Editing a nanobody against cytochrome c oxidase subunit III

The target is subunit III of a cbb3-type cytochrome c oxidase from Pseudomonadota, or possibly one domain of it. The site combines a short loop with a helical surface where alanines lie among acidic residues.

Target sequence: MPIRSTSLFAVLAMCFASFPTLAADPSVDVEEGREIFTKKAEPACTVCHTLADADASGAIGPNLNDLKPSADRVAAAVKSGIGVMPAFADSLTADEIATVSAYVAEVAGKE

Starting nanobody: QVQLQESGGGLVQPGGSLRLSCAASGTSFILLLMGWYRQAPGKERELVASITSSGKTKYAESVEGRFTISRDNVKNTLYLQMNSLKPEDTAMYYCRDIIRDSWGQGTQVTVSS

Predicted starting complex, target first:
């Protein structure tokens, strides 16, 4: 009869894979951008758009996580509107348009 | 398409000052959000300072109180006044249009005795 000696040394080497934290661009004010996206814009961007960082699940407009627009494209659309999306140039300041545009470009598609 | 041209870098002793300039061309409208970045040898590029079209500024903690970002909207020129320079400020300095994600070619700043 063979002796079963199963020394299970499961040394769970916890791979502390230091996942590189996504380097947030510090020129992007994510908190203010989220505030504009969710609260300051009228209508709120969340009504029409999906964006994970803002907990937005609107489906009338493009899913921004999939579209991954550049900040320049966001700024143009927010300033002038496109299709059913209204223009915000009369209700958001140039600084607010810059802030929300950089925010969307930074967070879109990045959980 | 915006084109960015930096100038004003050079060799300076610790405690010295330099003023960097960035001339913007190729667009007829206001640059919404501009920044200075730097990259030291063996390091990742980092934000130094940013400025909005209305003049709202942000600074990296390491340069706050020593560096001043400013802009001239008539000339479409971005500036970085660098005072009390230290050897750790040695880097290639880049101008960026943050909204367009456009970069200049960089200007070298070397702080050495």
């Amino acid at each position: 009869m063979p002796i079963r000696s199963t020394s299970l040394f499961a040394v769970l080497a916890m791979c502390f894979a230091s996942f590189p934290t996504l380097a947030a661009d510090p020129s992007v004010d994510v908190e203010e951008g989220r505030e504009i996206f969710t609260k300051k814009a009228e209508p709120a961007c969340t009504v029409c758009h999906t964006l994970a960082d803002a907990d937005a699940s609107g489906a009338i407009g493009p899913n921004l996580n999939d579209l991954k627009p550049s900040a320049d494209r966001v700024a143009a659309a927010v300033k002038s509107g496109i299709g059913v999306m209204p223009a915000f140039a009369d209700s958001l300041t140039a600084d607010e348009i810059a802030t929300v545009s950089a925010y969307v470009a930074e967070v879109a598609g990045k959980e | 398409q915006v084109q960015l041209q930096e100038s004003g870098g050079g060799l300076v002793q610790p405690g010295g000052s330099l003023r960097l300039s960035c001339a913007a061309s190729g667009t007829s409208f206001i640059l919404l959000l501009m920044g200075w970045y730097r990259q030291a040898p063996g390091k990742e590029r980092e934000l130094v300072a940013s400025i909005t079209s209305s003049g709202k500024t942000k600074y990296a903690e390491s340069v706050e109180g020593r560096f001043t970002i400013s802009r001239d909207n008539v000339k479409n020129t971005l500036y970085l006044q660098m005072n009390s320079l230290k050897p750790e400020d040695t880097a290639m300095y880049y101008c960026r249009d943050i909204i367009r994600d456009s970069w200049g070619q960089g200007t070298q700043v070397t702080v050495s005795s």

Residues are numbered sequentially along each chain, not by an antibody scheme. All structures and binding effects here are computed estimates, which only experiments could confirm.

At the start, the binder's framework residues Y37 and L47 and its CDR3 residue R96 meet the target loop D25, P26 and S27. CDR2 reaches target D29, E32 and D95, while I99 in CDR3 rests on target A71, D72 and A98. Each round edits the best binder so far, called the parent, and is judged against it.

1. What does K56->R in CDR2 do? Prediction: the effect is about neutral, and the parent stays. Arginine keeps lysine's salt bridge to target E32, so either positive side chain seems to serve. Elsewhere, binder Y37 loses its hydrogen bond to target D25.

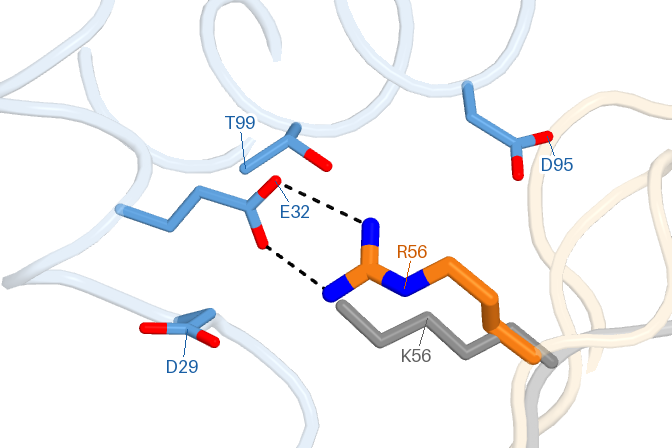
K56->R near target D29, E32, D95 and T99, with the old side chain gray, the new one orange and target residues blue. Here and below, any dashes link polar atoms that lie close in one sampled model; the discussion ignores those that don't recur across predictions.

2. How about L33->T/S53->T, in CDR1 and CDR2 respectively? Prediction: the pair is computed to be very unfavorable. In the parent, L33 grazes target S27 and S53 hydrogen-bonds to target D95. The variant cannot be placed reliably on the target, and neither edit can be blamed alone.

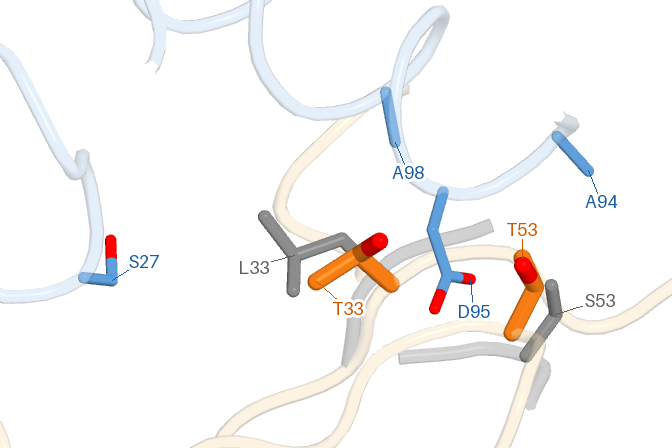
An overlay of L33->T/S53->T with target S27, A94, D95 and A98.

3. What happens when I98->V trims one carbon from CDR3? Prediction: the edit is expected to help, and V98 is carried forward. Isoleucine only brushes target S27, whereas valine packs against it. The smaller branched side chain may let this part of CDR3 settle closer to the target loop.

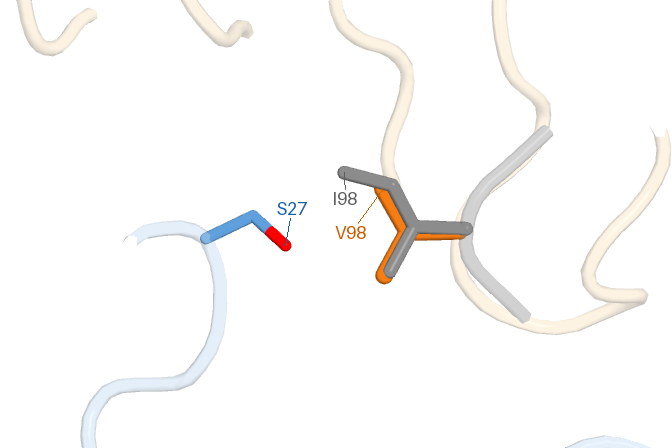
I98->V beside target S27.

4. Where does S54->L in CDR2 take us? Prediction: the variant is inferior by the score, so S54 stays. The backbone hydrogen bond to target D95 survives, but serine's side-chain bond gives way to leucine packing. A carboxylate probably prefers a hydroxyl neighbor to a hydrocarbon.

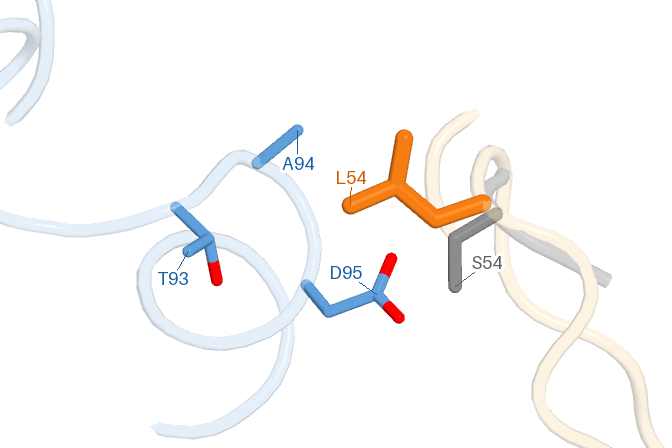
S54->L with target T93, A94 and D95.

5. What would you expect from T52->Y, also in CDR2? Prediction: the variant is more likely to bind, by the model, and becomes the parent. Threonine packs against and hydrogen-bonds to target D95 alone. Tyrosine lies across target D95 and A98 and hydrogen-bonds to target T99. That broader reach apparently outweighs the loss of binder S53's bond to target D95.

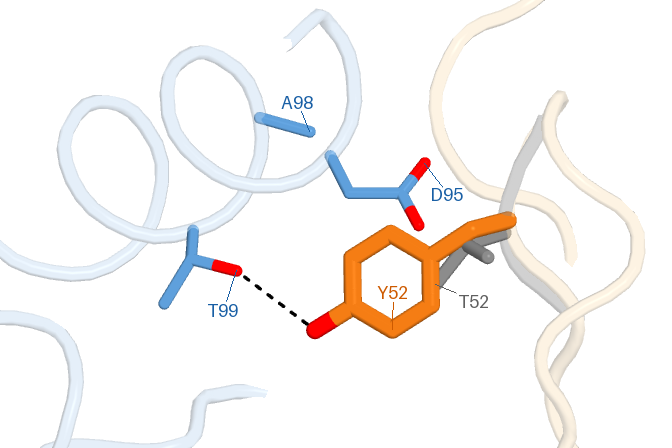
T52->Y with target D95, A98 and T99.

6. And Y52->V at the same position? Prediction: the computed effect is strongly negative. Valine touches only target D95, giving up target A98 and T99. Binder S53 regains its bond to target D95, but that seems a poor substitute for tyrosine's ring and hydroxyl.

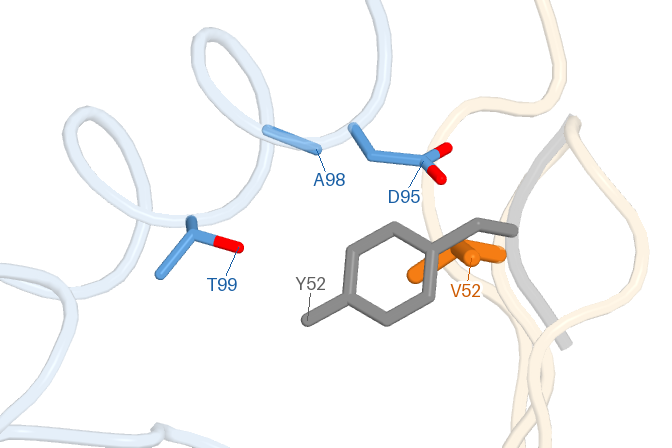
Y52->V with target D95, A98 and T99.

7. What if we alter charges in CDR2 and CDR3 with Y52->D/R96->L? Prediction: this is expected to hurt badly. The binder adopts a different pose, with D52 pressed against the like charge of target D72. Leucine loses R96's salt bridge to target D25 and finds no lasting partner. Both edits make the binder less positive at an acidic site, so either may contribute.

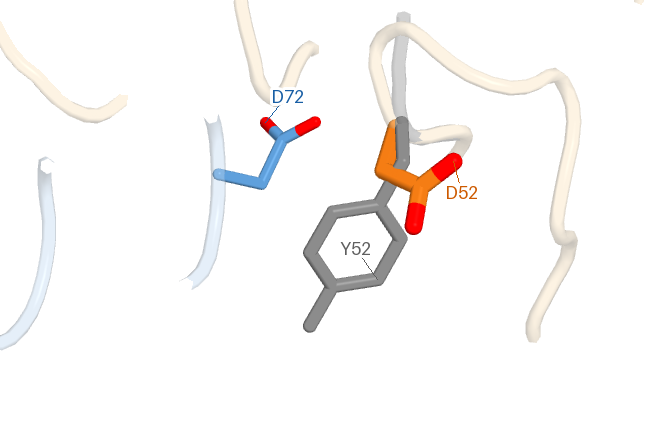
An overlay of Y52->D with target D72.

8. How does S50->D in CDR2 fare? Prediction: it is computed to be unfavorable and is set aside. Serine has no stable contact with the target, while aspartate gains a hydrogen bond to target S27. That gain does not explain the result, though drawing a charge out of water may cost more than the bond returns.

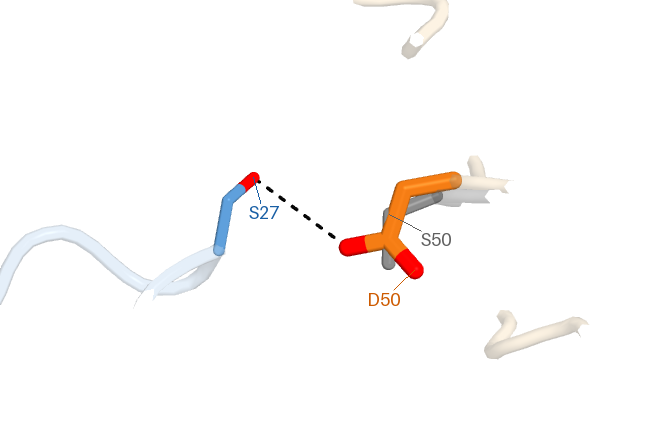
S50->D beside target S27.

9. What follows from S53->T/I99->F, in CDR2 and CDR3? Prediction: by the model, the variant is much less likely to bind. The parent's S53 only skims target A94 and D95, but I99 packs against target A71, D72 and A98 and shares a backbone-to-backbone hydrogen bond with D72. No trustworthy pose emerges for the variant. The ring may be too bulky, but the two edits are not separated.

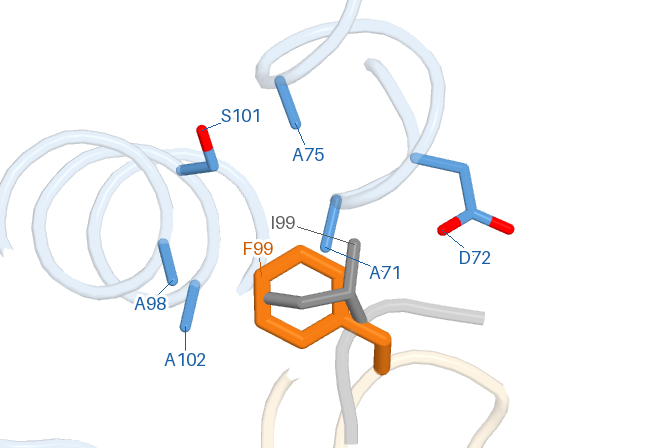
I99->F among target A71, D72, A75, A98, S101 and A102.

10. What about I99->H by itself? Prediction: it is far inferior by the score. Histidine still meets target A71 and A98 and hydrogen-bonds to the latter's backbone, but loses both the packing and the backbone bond with target D72. A polar ring seems ill suited to this alanine-rich patch.

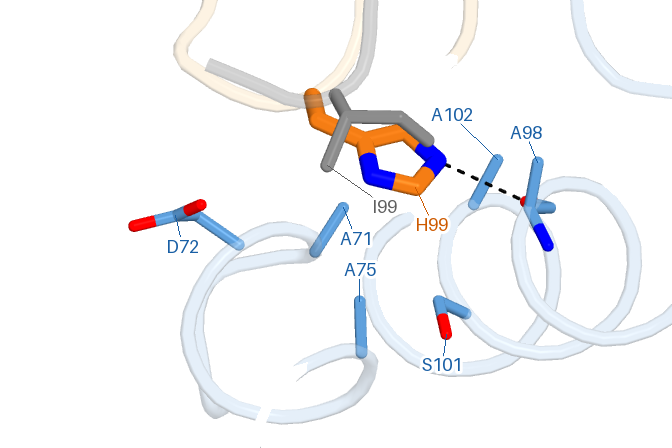
I99->H among target A71, D72, A75, A98, S101 and A102.

11. How does I99->M compare? Prediction: it scores about level with the parent, which stays. Methionine reproduces the packing against target A71, D72 and A98, along with the backbone bond to D72. A flexible, nonpolar chain can apparently stand in for isoleucine.

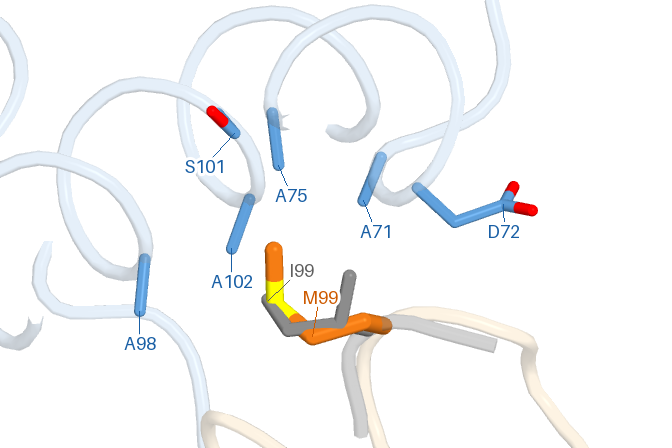
I99->M among target A71, D72, A75, A98, S101 and A102.

12. What of I99->K, another long, flexible chain? Prediction: the modelled effect is sharply negative. Isoleucine's contacts give way to an uncertain pose. Since methionine is tolerated, lysine's charge is a likelier cause than its length, even with acidic target D72 nearby.

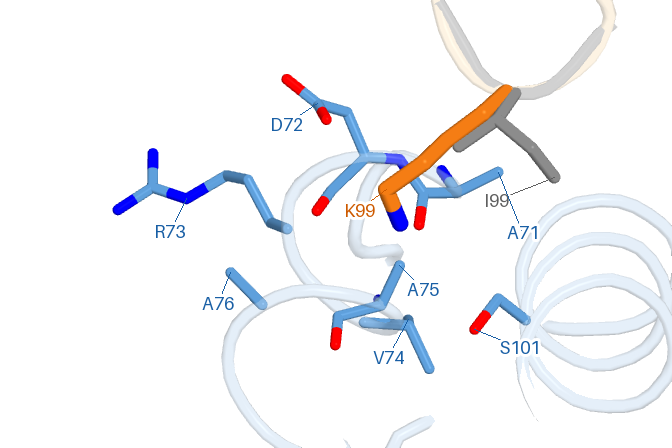
An overlay of I99->K with target A71, D72, R73, V74, A75, A76 and S101.

13. What does R96->G do in CDR3? Prediction: it is expected to hurt greatly. Glycine has no side chain to form the salt bridge with target D25, and the binder's placement becomes doubtful. Both the missing charge and a looser backbone could matter.

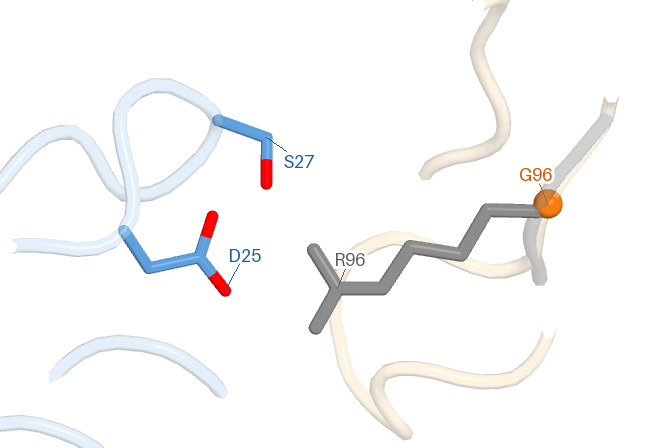
An overlay of R96->G with target D25 and S27.

14. Which way does S53->R/I99->Y go, in CDR2 and CDR3? Prediction: it is computed to be highly unfavorable. Large side chains replace a serine at the interface's edge and the isoleucine on the target's alanines, and no dependable pose results. A poorly fitting ring would agree with round 10, though the arginine may share the blame.

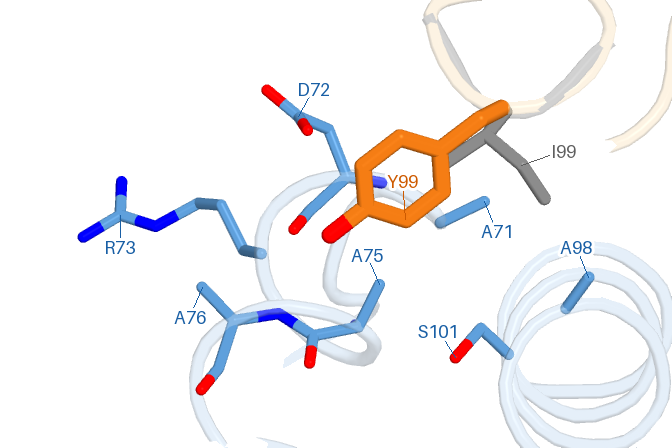
An overlay of I99->Y with target A71, D72, R73, A75, A76, A98 and S101.

15. And R96->T in CDR3? Prediction: the model makes this variant far less likely to bind. Threonine holds no steady contact with the target, and a regained hydrogen bond from binder Y37 to target D25 does not compensate. Because threonine lacks glycine's flexibility, the lost salt bridge to D25 is the likely common cause.

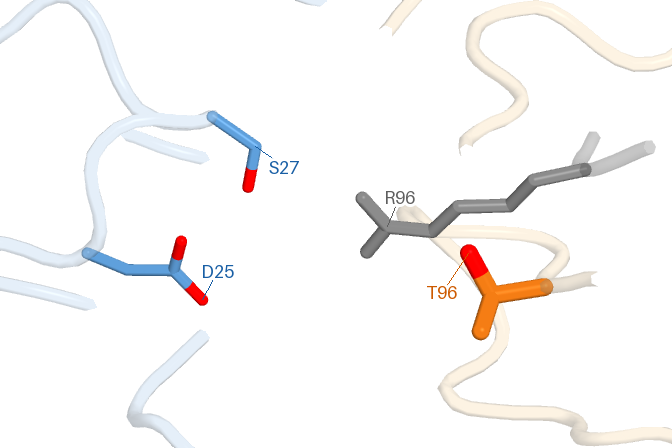
R96->T beside target D25 and S27.

16. What comes of R100->K, further along CDR3? Prediction: the score is essentially unchanged, so R100 stays. Arginine packs against target D72, while lysine forms a salt bridge with it. Either long, positive side chain appears to suit this acidic neighbor.

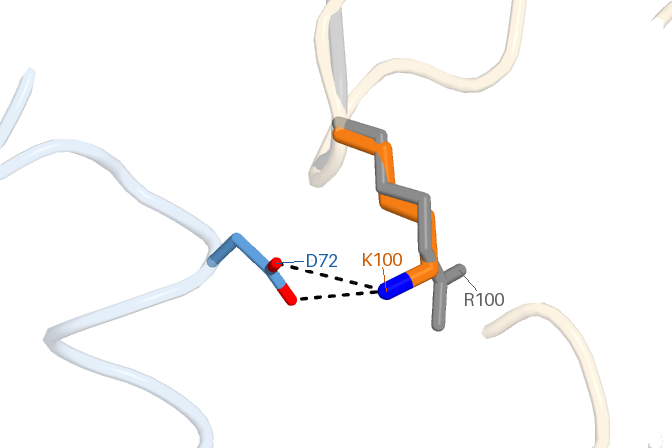
R100->K beside target D72.

17. What do S50->D/I99->M, in CDR2 and CDR3, do together? Prediction: the pair is superior by the score, and both edits enter the parent. Unlike serine, D50 hydrogen-bonds to and packs against target S27, while M99 keeps isoleucine's contacts. Binder Y37 also gains a hydrogen bond to target D25 and packing against target P26. Separately, on the same parent, these edits are unfavorable and neutral respectively, so the benefit seems to need both, perhaps through closer seating on the target loop.

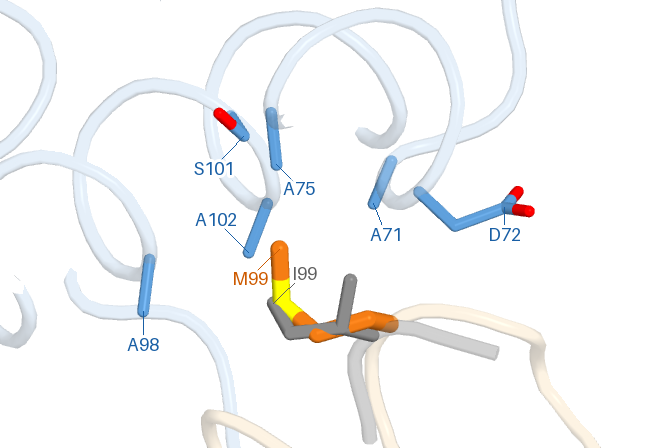
I99->M among target A71, D72, A75, A98, S101 and A102.

18. How does K58->F in CDR2 turn out? Prediction: the computed effect is strongly negative, and K58 stays. In this parent, lysine donates a hydrogen bond to the backbone of target P26. Phenylalanine's ring cannot, which may be why the variant has no reliable pose.

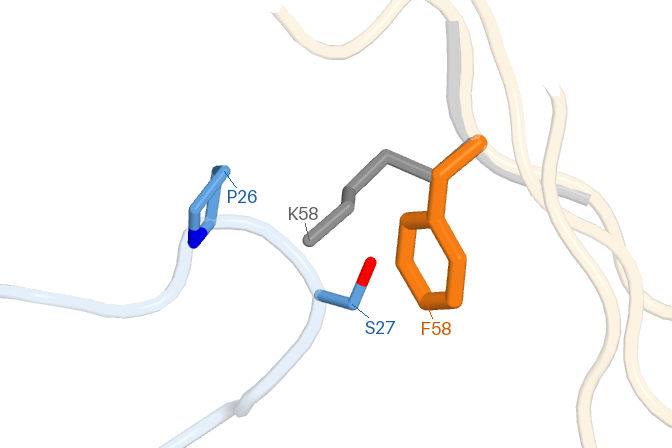
An overlay of K58->F with target P26 and S27.

The best design comes from round 17 and carries S50->D/T52->Y/I98->V/I99->M. It is far superior to the starting nanobody by the score, and its interface is predicted with confidence.

Final sequence: QVQLQESGGGLVQPGGSLRLSCAASGTSFILLLMGWYRQAPGKERELVADIYSSGKTKYAESVEGRFTISRDNVKNTLYLQMNSLKPEDTAMYYCRDVMRDSWGQGTQVTVSS

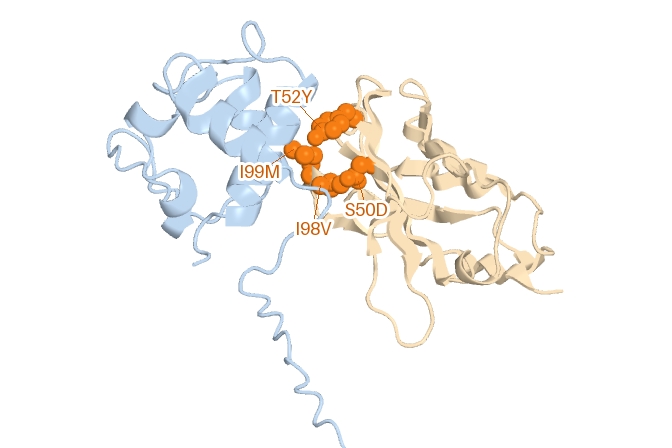
The whole final complex, with the target pale blue, the binder pale orange and side chains that differ from the start as orange spheres.

So what does this target want? At its loop, the predictions favor binder R96 paired with target D25, binder K58 bonded to the backbone of target P26, and a compact valine at binder position 98 against target S27. Framework Y37 and L47 add contacts there, though neither is tested. Binder D50 is favored only alongside M99.

On the helices, the predictions favor tyrosine at binder position 52, spanning target D95, A98 and T99, and a small hydroxyl side chain at 54 facing target D95. Binder position 99 does best with a nonpolar, ring-free chain against target A71, D72 and A98, while position 100 accepts arginine or lysine beside D72.

The predictions argue against removing the binder's positive side chains at 96 or 58, shrinking Y52, putting leucine at 54, or placing a polar or charged group at 99. Phenylalanine and tyrosine at 99 also look risky, but that evidence comes only from paired edits.